# A nanobody against a Sulfitobacter biotin/lipoyl-containing protein

Our target is a biotin/lipoyl-containing protein from Sulfitobacter.

Target sequence: MGKHEIAQLISAFRTSGAQRLKMTSGNTHLSLTVPAAPTPVRGIAQVLSPSVGVFTPQIRQGNPIFSGAKIGTIKRLNAEIDITAAQDGTLQAISQPEGAFVEYGAPVFEIALNETDK

Starting nanobody, numbered sequentially along the chain: DVQLVESGGGLVQPGGSLRLSCAYSGSISSINTMDWYRQAPGKERELVAGINIGEYYPADSTNYADSVKGRFTISRDSAKNTVYLQMNSLKPEDTAVYYCNAGVVTRKAATRYWGQGTQVTVSS

Here is the predicted structure of the unmutated complex.
């Protein structure tokens, strides 16, 4: 298979919208896979502290996050308050240092949201 | 629960090398990440290197703080239940207590387990 024919095949593959191409011609074996384009992350959601107190994250950057899951705590004198995620995603950043005293409503995490089906 | 024991710290001259080890035991099948953190005097604890494992990752993958890229390598020996941090070309600013951390992430909660720490001192 000549280079011009390969170039034409690659061009047709790209314009077709297909994600995989496998072809055998004589001794030539061509296997192309376009990685799924990274789904654009629509947005970053903030997780806000549910209470005044001392912040302890229980999750680190890159961890998966599941809706309803505990991902950290706020410690007060007589209580420990769970910080829970509202949506599925991936932890993008921790917005306060571990052990920091935070106020009600202070941002504590940033979550890169998964794209949801409707 | 997960138990972690670090070892391999010590005193080394600048440009030298050390290998830290972290043996993990207990409920280890649920571990999703193994990380090394460090804390220098008067500074916040920082992530140095991590390895992502477990069912939520398509393959083991590693990450590094910018300050250690190219000098430090994290690796795992799952037959020995041990994670290593190979530290080369050490600098005085690498002086810190190094902590091993295991992260368990489930649909209900994330939990982090810490070792006791091992001191690394880079000094002439």
């Amino acid at each position: 298979m000549g280079k011009h024919e390969i170039a034409q095949l690659i061009s047709a593959f790209r314009t077709s919208g297909a994600q995989r191409l496998k072809m055998t011609s004589g001794n030539t074996h061509l296997s192309l896979t376009v990685p799924a384009a990274p789904t654009p992350v629509r947005g970053i959601a903030q997780v806000l502290s549910p209470s005044v107190g001392v912040f302890t994250p229980q999750i680190r950057q890159g961890n998966p996050i599941f809706s309803g899951a505990k991902i950290g705590t706020i410690k007060r004198l007589n209580a420990e308050i769970d910080i829970t995620a509202a949506q599925d995603g991936t932890l993008q950043a921790i917005s306060q240092p571990e052990g920091a005293f935070v106020e009600y409503g202070a941002p504590v995490f940033e979550i890169a949201l998964n794209e949801t089906d409707k | 629960d997960v138990q972690l024991v670090e070892s391999g710290g010590g005193l080394v001259q600048p440009g030298g090398s050390l290998r830290l080890s972290c043996a993990y035991s207990g409920s280890i099948s649920s571990i999703n990440t193994m990380d090394w953190y460090r804390q220098a005097p008067g500074k916040e604890r920082e992530l140095v290197a991590g390895i992502n494992i477990g069912e939520y990752y398509p393959a083991d993958s590693t990450n590094y703080a910018d300050s250690v890229k190219g000098r430090f390598t994290i690796s795992r020996d799952s037959a020995k239940n041990t994670v290593y941090l190979q530290m080369n070309s050490l600098k005085p600013e690498d002086t810190a207590v190094y902590y091993c951390n295991a992260g368990v992430v489930t649909r209900k909660a994330a939990t982090r387990y810490w070792g006791q720490g091992t001191q690394v001192t880079v000094s002439s």

Every structure and outcome here comes from prediction, and none has been measured.

## CDR3 and the target's Lys70 strand

We begin with asparagine in place of the binder's Ala110, and the variant ranks worse than the starting design. In CDR3, Ala110 rests against target Ile59 and makes a main-chain hydrogen bond with target Lys70. With asparagine, the complex cannot be placed with confidence, so the contacts offer no explanation. The starting design remains our template, the best design so far and the one we build on.

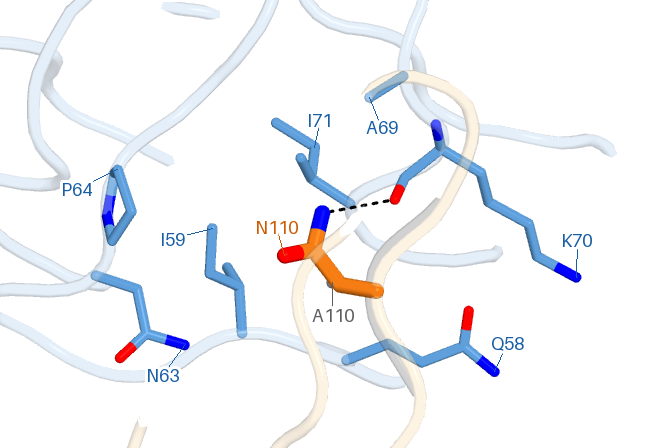
Asparagine in place of Ala110 near Ile59 and Lys70, with the old side chain gray, the new one orange and target residues blue. Here and below, any dashes link polar atoms that lie close in one sampled model; a bond that most other predictions lack is treated as absent in the text.

## The loops around target Arg60

Next comes lysine in place of the binder's Asp35, and predicted affinity falls steeply. This CDR1 aspartate lies against target Arg60 and forms a salt bridge with it. Lysine would bring one positive charge up to another, a likely reason that no reliable pose emerges.

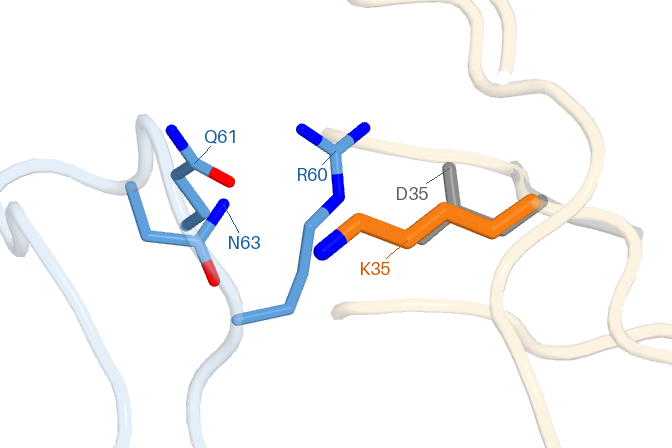
Lysine in place of Asp35, laid onto the template's pose near target Arg60.

Threonine in place of Asp35 also scores far below the template, with the binding mode uncertain. Threonine can hydrogen-bond but has no charge to pair with target Arg60. Avoiding repulsion is apparently not enough.

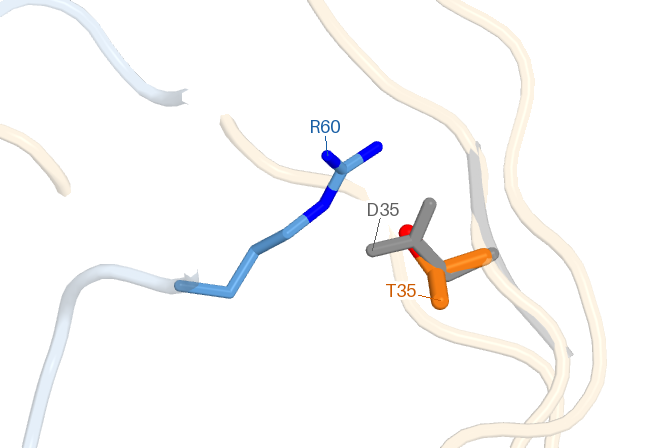
Threonine in place of Asp35, overlaid on the template's pose beside target Arg60.

Now we put aspartate in place of the binder's Asn52, glutamine in place of Arg107 and tyrosine in place of Arg112. The predicted effect is strongly negative. In the template, Asn52 in CDR2 hydrogen-bonds to target Arg60, while in CDR3, Arg107 leans on target Phe66 and Arg112 lies along target Gln58, with a hydrogen bond involving the backbone. The variant has no dependable pose, and we cannot tell which substitution is responsible.

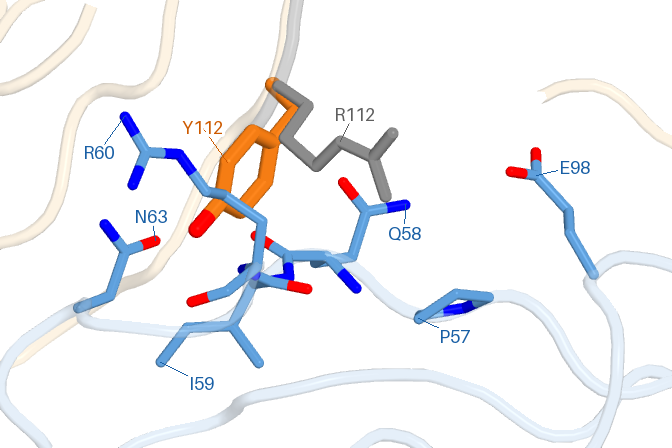
Tyrosine in place of Arg112, laid onto the template's pose near target Gln58, Ile59 and Arg60.

The next variant has aspartate in place of Asn52, asparagine in place of Ala110 and leucine in place of Arg112, and it scores above the template. Asp52 turns a hydrogen bond with target Arg60 into a salt bridge, so the arginine is now held by both Asp35 and Asp52. Asn110 keeps the main-chain bond to target Lys70 and touches target Ile71 as well as Ile59. Leu112 pairs its backbone with that of target Gln58 and packs against Gln58, Ile59 and Arg60, where nonpolar carbon plausibly suits a leucine.

Elsewhere, binder Asn32 gains packing and a hydrogen bond with target Asn63, and binder Arg45 forms a salt bridge with target Glu98. No single substitution can take the credit, and since Asn110 ranks worse on its own, context evidently matters. All three are carried forward in the new template.

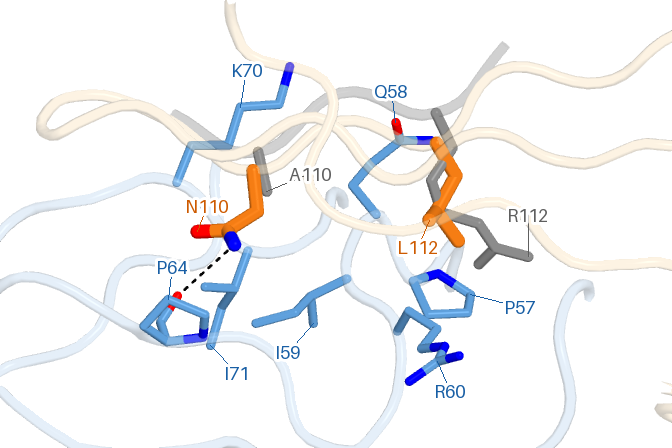
Asparagine in place of Ala110 and leucine in place of Arg112, with target Gln58, Ile59, Arg60, Lys70 and Ile71.

With asparagine in place of the binder's Asp35, asparagine in place of Gly50 and glycine in place of Arg107, predicted affinity drops sharply. The first removes a charge facing target Arg60, the second adds bulk where CDR2 only grazes that arginine, and the third removes the side chain lying on target Phe66. Any of these could account for the unresolved pose.

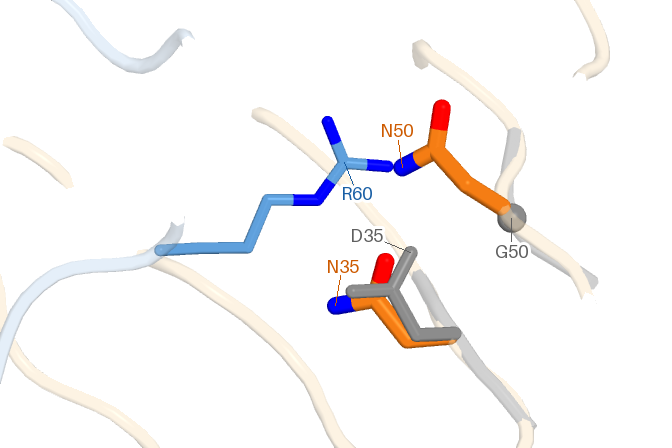
Asparagine in place of both Asp35 and Gly50, overlaid on the template's pose by target Arg60.

What about glutamate in place of Asp35? It ranks far worse, and the placement becomes unreliable. Glutamate keeps the negative charge but is longer by a methylene group. We infer that the salt bridge to target Arg60 depends on aspartate's reach as well as its charge.

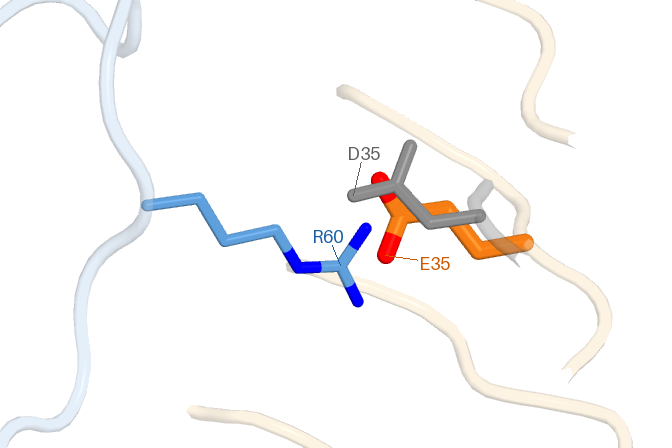
Glutamate in place of Asp35, beside target Arg60.

## CDR3 along target Gln58 and Ile59

Threonine in place of the binder's Ser30, alanine in place of Asn110 and lysine in place of Leu112 together score far below the template. Ser30, in CDR1, has no lasting contact with the target. Alanine shortens the side chain that reaches target Ile71, and lysine brings a positive charge near target Arg60. The CDR3 substitutions are the likelier causes, but without a trustworthy pose that remains a guess.

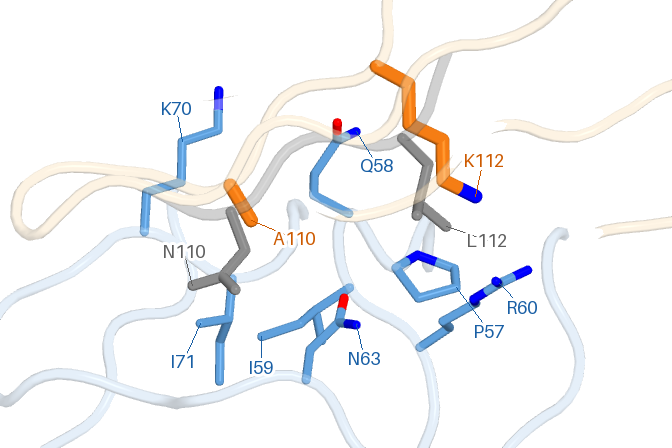
Alanine in place of Asn110 and lysine in place of Leu112, near target Gln58, Ile59, Arg60 and Ile71.

Serine in place of Leu112, alone, has a large negative predicted effect. Serine could in principle make the same main-chain bond to target Gln58, yet no convincing complex forms in the prediction. It seems too small and polar to replace leucine's packing along target Gln58, Ile59 and Arg60.

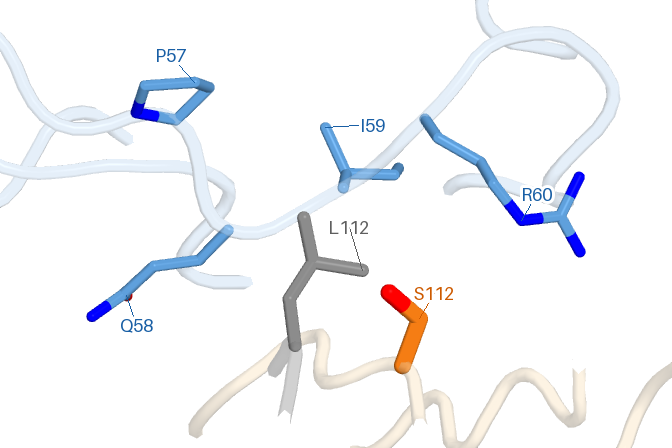
Serine in place of Leu112, alongside target Gln58, Ile59 and Arg60.

## The surface from target Arg60 to Phe66

We turn to tyrosine in place of the binder's Thr33, which ranks far worse than the template. This CDR1 threonine sits against target Arg60 and hydrogen-bonds to target Asn63. An aromatic ring may be unable to fit there while preserving that bond, though the pose is too uncertain to show it.

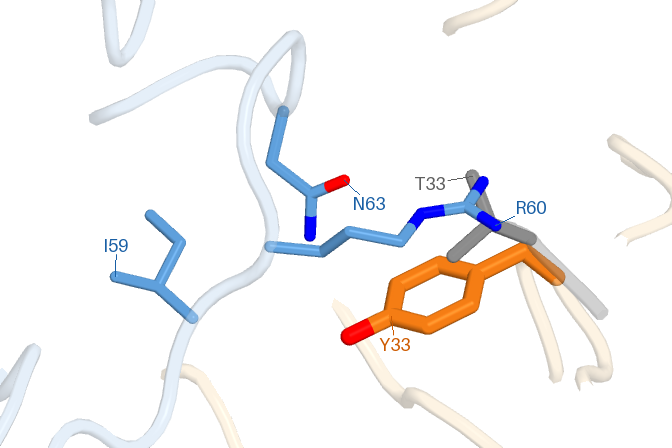
Tyrosine in place of Thr33, near target Arg60 and Asn63.

Predicted affinity falls a long way with leucine in place of the binder's Asp35, methionine in place of Tyr56 and threonine in place of Val105. Leucine cannot form the salt bridge to target Arg60. Methionine replaces a CDR2 ring resting on target Pro64, and threonine adds a hydroxyl where CDR3 meets target Asn63, Pro64 and Phe66. The pose is unsettled, and the earlier Asp35 variants suggest that losing the aspartate could be enough.

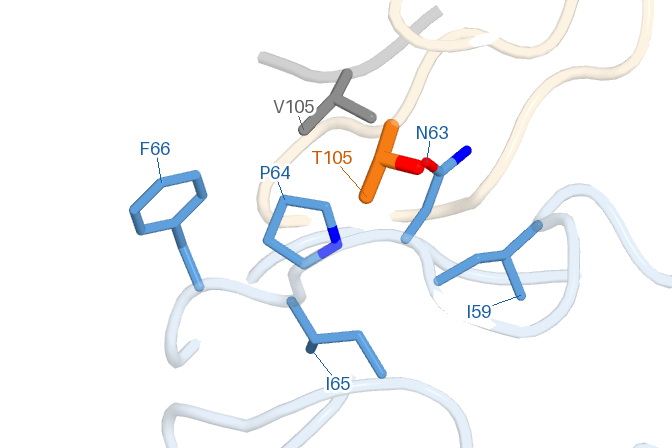
Threonine in place of Val105, laid onto the template's pose near target Asn63, Pro64 and Phe66.

Then we try phenylalanine in place of Tyr56, methionine in place of Val105 and phenylalanine in place of Asn110, and the variant scores far below the template. The ring next to target Pro64 loses only its hydroxyl, but both CDR3 side chains grow, Met105 where valine meets target Phe66 and Phe110 where asparagine meets target Ile59 and Ile71. Crowding is plausible, although we have no firm pose and cannot separate the effects.

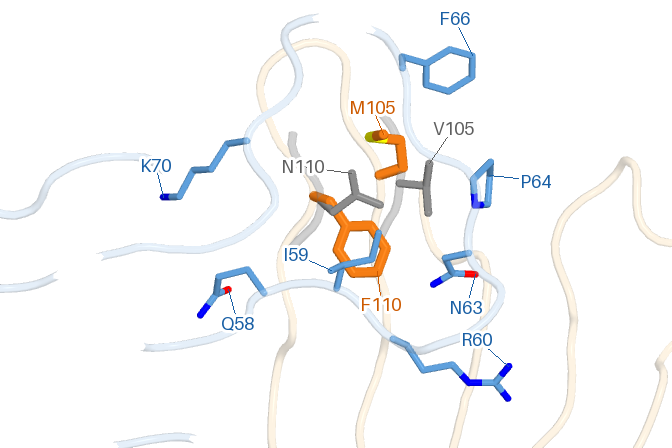
Phenylalanine in place of Asn110 and methionine in place of Val105, overlaid on the template's pose near target Ile59, Pro64 and Phe66.

For tryptophan in place of the binder's Thr33, the predicted effect is heavily negative. Again the complex is poorly defined. Like tyrosine, tryptophan probably cannot reproduce threonine's compact fit against target Arg60 or its hydrogen bond to target Asn63.

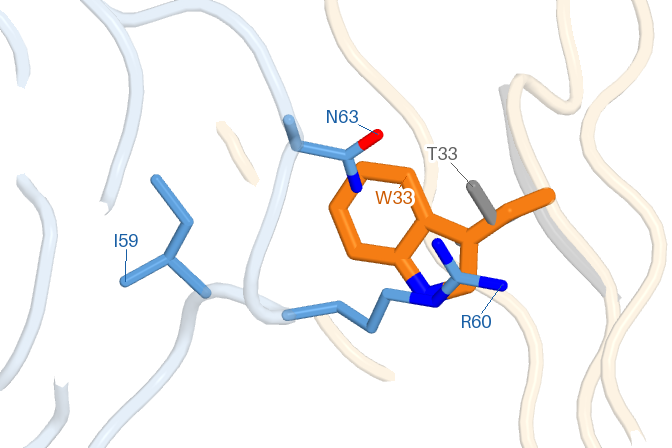
Tryptophan in place of Thr33, laid onto the template's pose by target Arg60 and Asn63.

Lysine in place of the binder's Leu112, now by itself, ranks far worse and yields no credible pose. This substitution could therefore explain the earlier result with Thr30 and Ala110. A flexible, charged chain is presumably a poor replacement for leucine against target Ile59 and Arg60. The starting design does hold a pose with arginine here, so positive charge is unlikely to be the whole story.

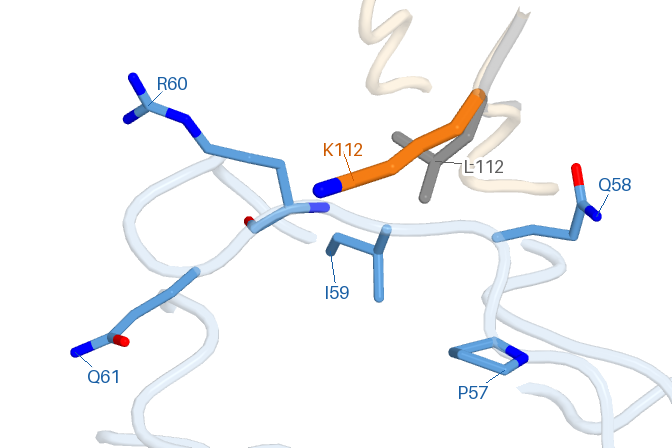
Lysine in place of Leu112, overlaid on the template's pose along target Gln58, Ile59 and Arg60.

With valine in place of the binder's Thr33, predicted affinity falls markedly and the pose is in doubt. Valine has nearly threonine's shape, with a methyl group instead of the hydroxyl, so bulk cannot explain all the Thr33 results. The likely requirement is a hydroxyl positioned to bond with target Asn63.

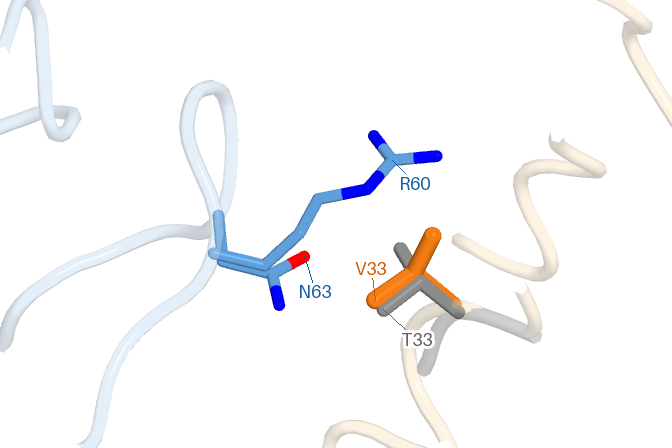
Valine in place of Thr33, laid onto the template's pose next to target Arg60 and Asn63.

Within CDR3, lysine in place of Arg107, serine in place of Ala109 and lysine in place of Leu112 score far below the template. Lys107 lacks arginine's flat guanidinium group, which may suit the ring of target Phe66, and Ala109 only brushes target Ala69 and Lys70. No clear pose results. Because Lys112 alone ranks far worse, we learn little about the other two.

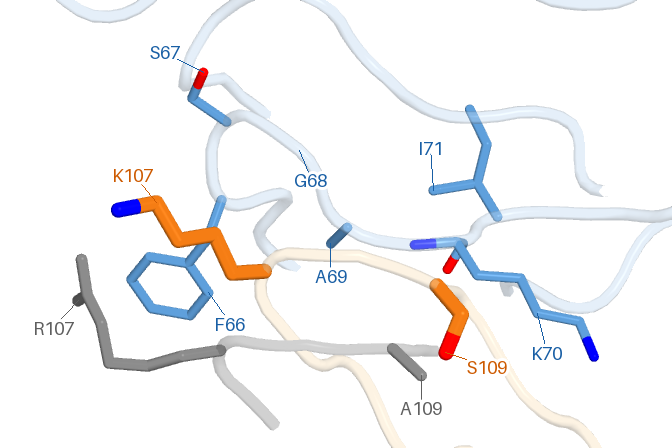
Lysine in place of Arg107 and serine in place of Ala109, overlaid on the template's pose near target Phe66, Ala69 and Lys70.

## CDR2 and the area around target Asn63 and Pro64

Alanine in place of the binder's Tyr56 ranks better than the template. The tyrosine rests on target Pro64, whereas alanine makes no persistent contact with the target, so the contacts do not explain the gain. Perhaps a smaller side chain lets the neighboring loops settle more comfortably. Ala56 is carried forward, and this variant becomes the template.

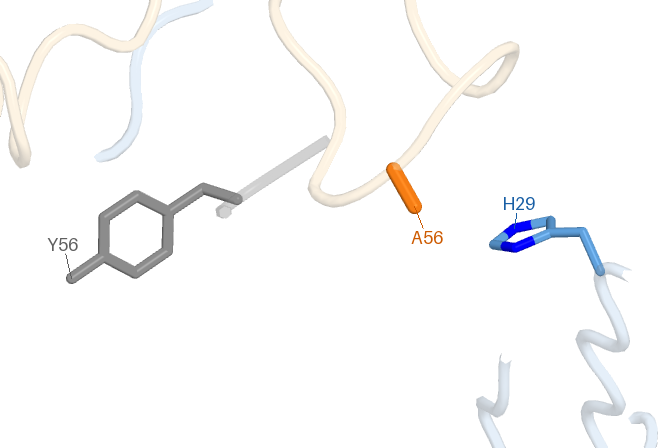
Alanine in place of Tyr56, with the old binder laid onto the new pose and target His29 drawn.

With glycine in place of the binder's Asn32, glycine in place of Tyr57 and isoleucine in place of Thr106, the predicted effect is strongly negative. Asn32 packs against and hydrogen-bonds to target Asn63. Tyr57 by now has no stable target contact, and Thr106 just skims target Phe66 and Ala69. Losing the Asn32 side chain may be why the pose becomes uncertain, but the glycines could also loosen CDR1 and CDR2.

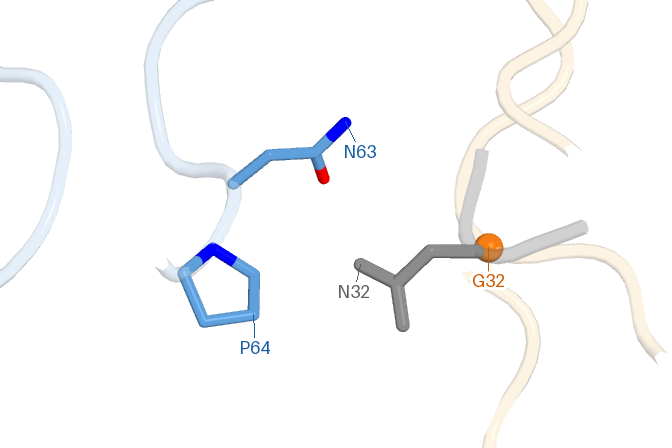
Glycine in place of Asn32, laid onto the template's pose near target Asn63 and Pro64.

## The whole interface

The best design overall has aspartate in place of Asn52, alanine in place of Tyr56, asparagine in place of Ala110 and leucine in place of Arg112. It ranks far better than the starting design, and its predicted interface is moderately confident.

Final sequence: DVQLVESGGGLVQPGGSLRLSCAYSGSISSINTMDWYRQAPGKERELVAGIDIGEAYPADSTNYADSVKGRFTISRDSAKNTVYLQMNSLKPEDTAVYYCNAGVVTRKANTLYWGQGTQVTVSS

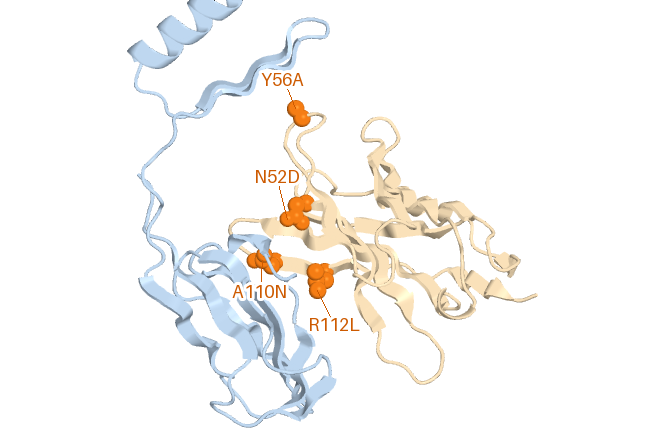
The final complex, with the target pale blue, the binder pale orange and side chains that differ from the start as orange spheres.

## What this target wants

Around target Arg60, the predictions favor short acidic side chains at binder positions 35 and 52. Asp35 has the firmer support, since every replacement tried ranks far worse, even glutamate. For target Asn63, they favor small polar partners, Asn32 and especially Thr33, where aromatic rings and valine all score far below threonine.

In CDR3, the favored design lays Val105 against target Asn63, Pro64 and Phe66, and Arg107 against Phe66, though neither position is tested alone. Main-chain hydrogen bonds tie binder Lys108 and Asn110 to target Lys70, and binder Thr111 and Leu112 to target Gln58. Asn110 also touches target Ile59 and Ile71 and bonds to the backbone of target Pro64, but it is favored only in combination with Asp52 and Leu112.

Finally, the predictions favor a hydrophobic leucine at binder position 112, with serine and lysine to be avoided, and a small alanine over tyrosine at position 56, even at the cost of its contact with target Pro64.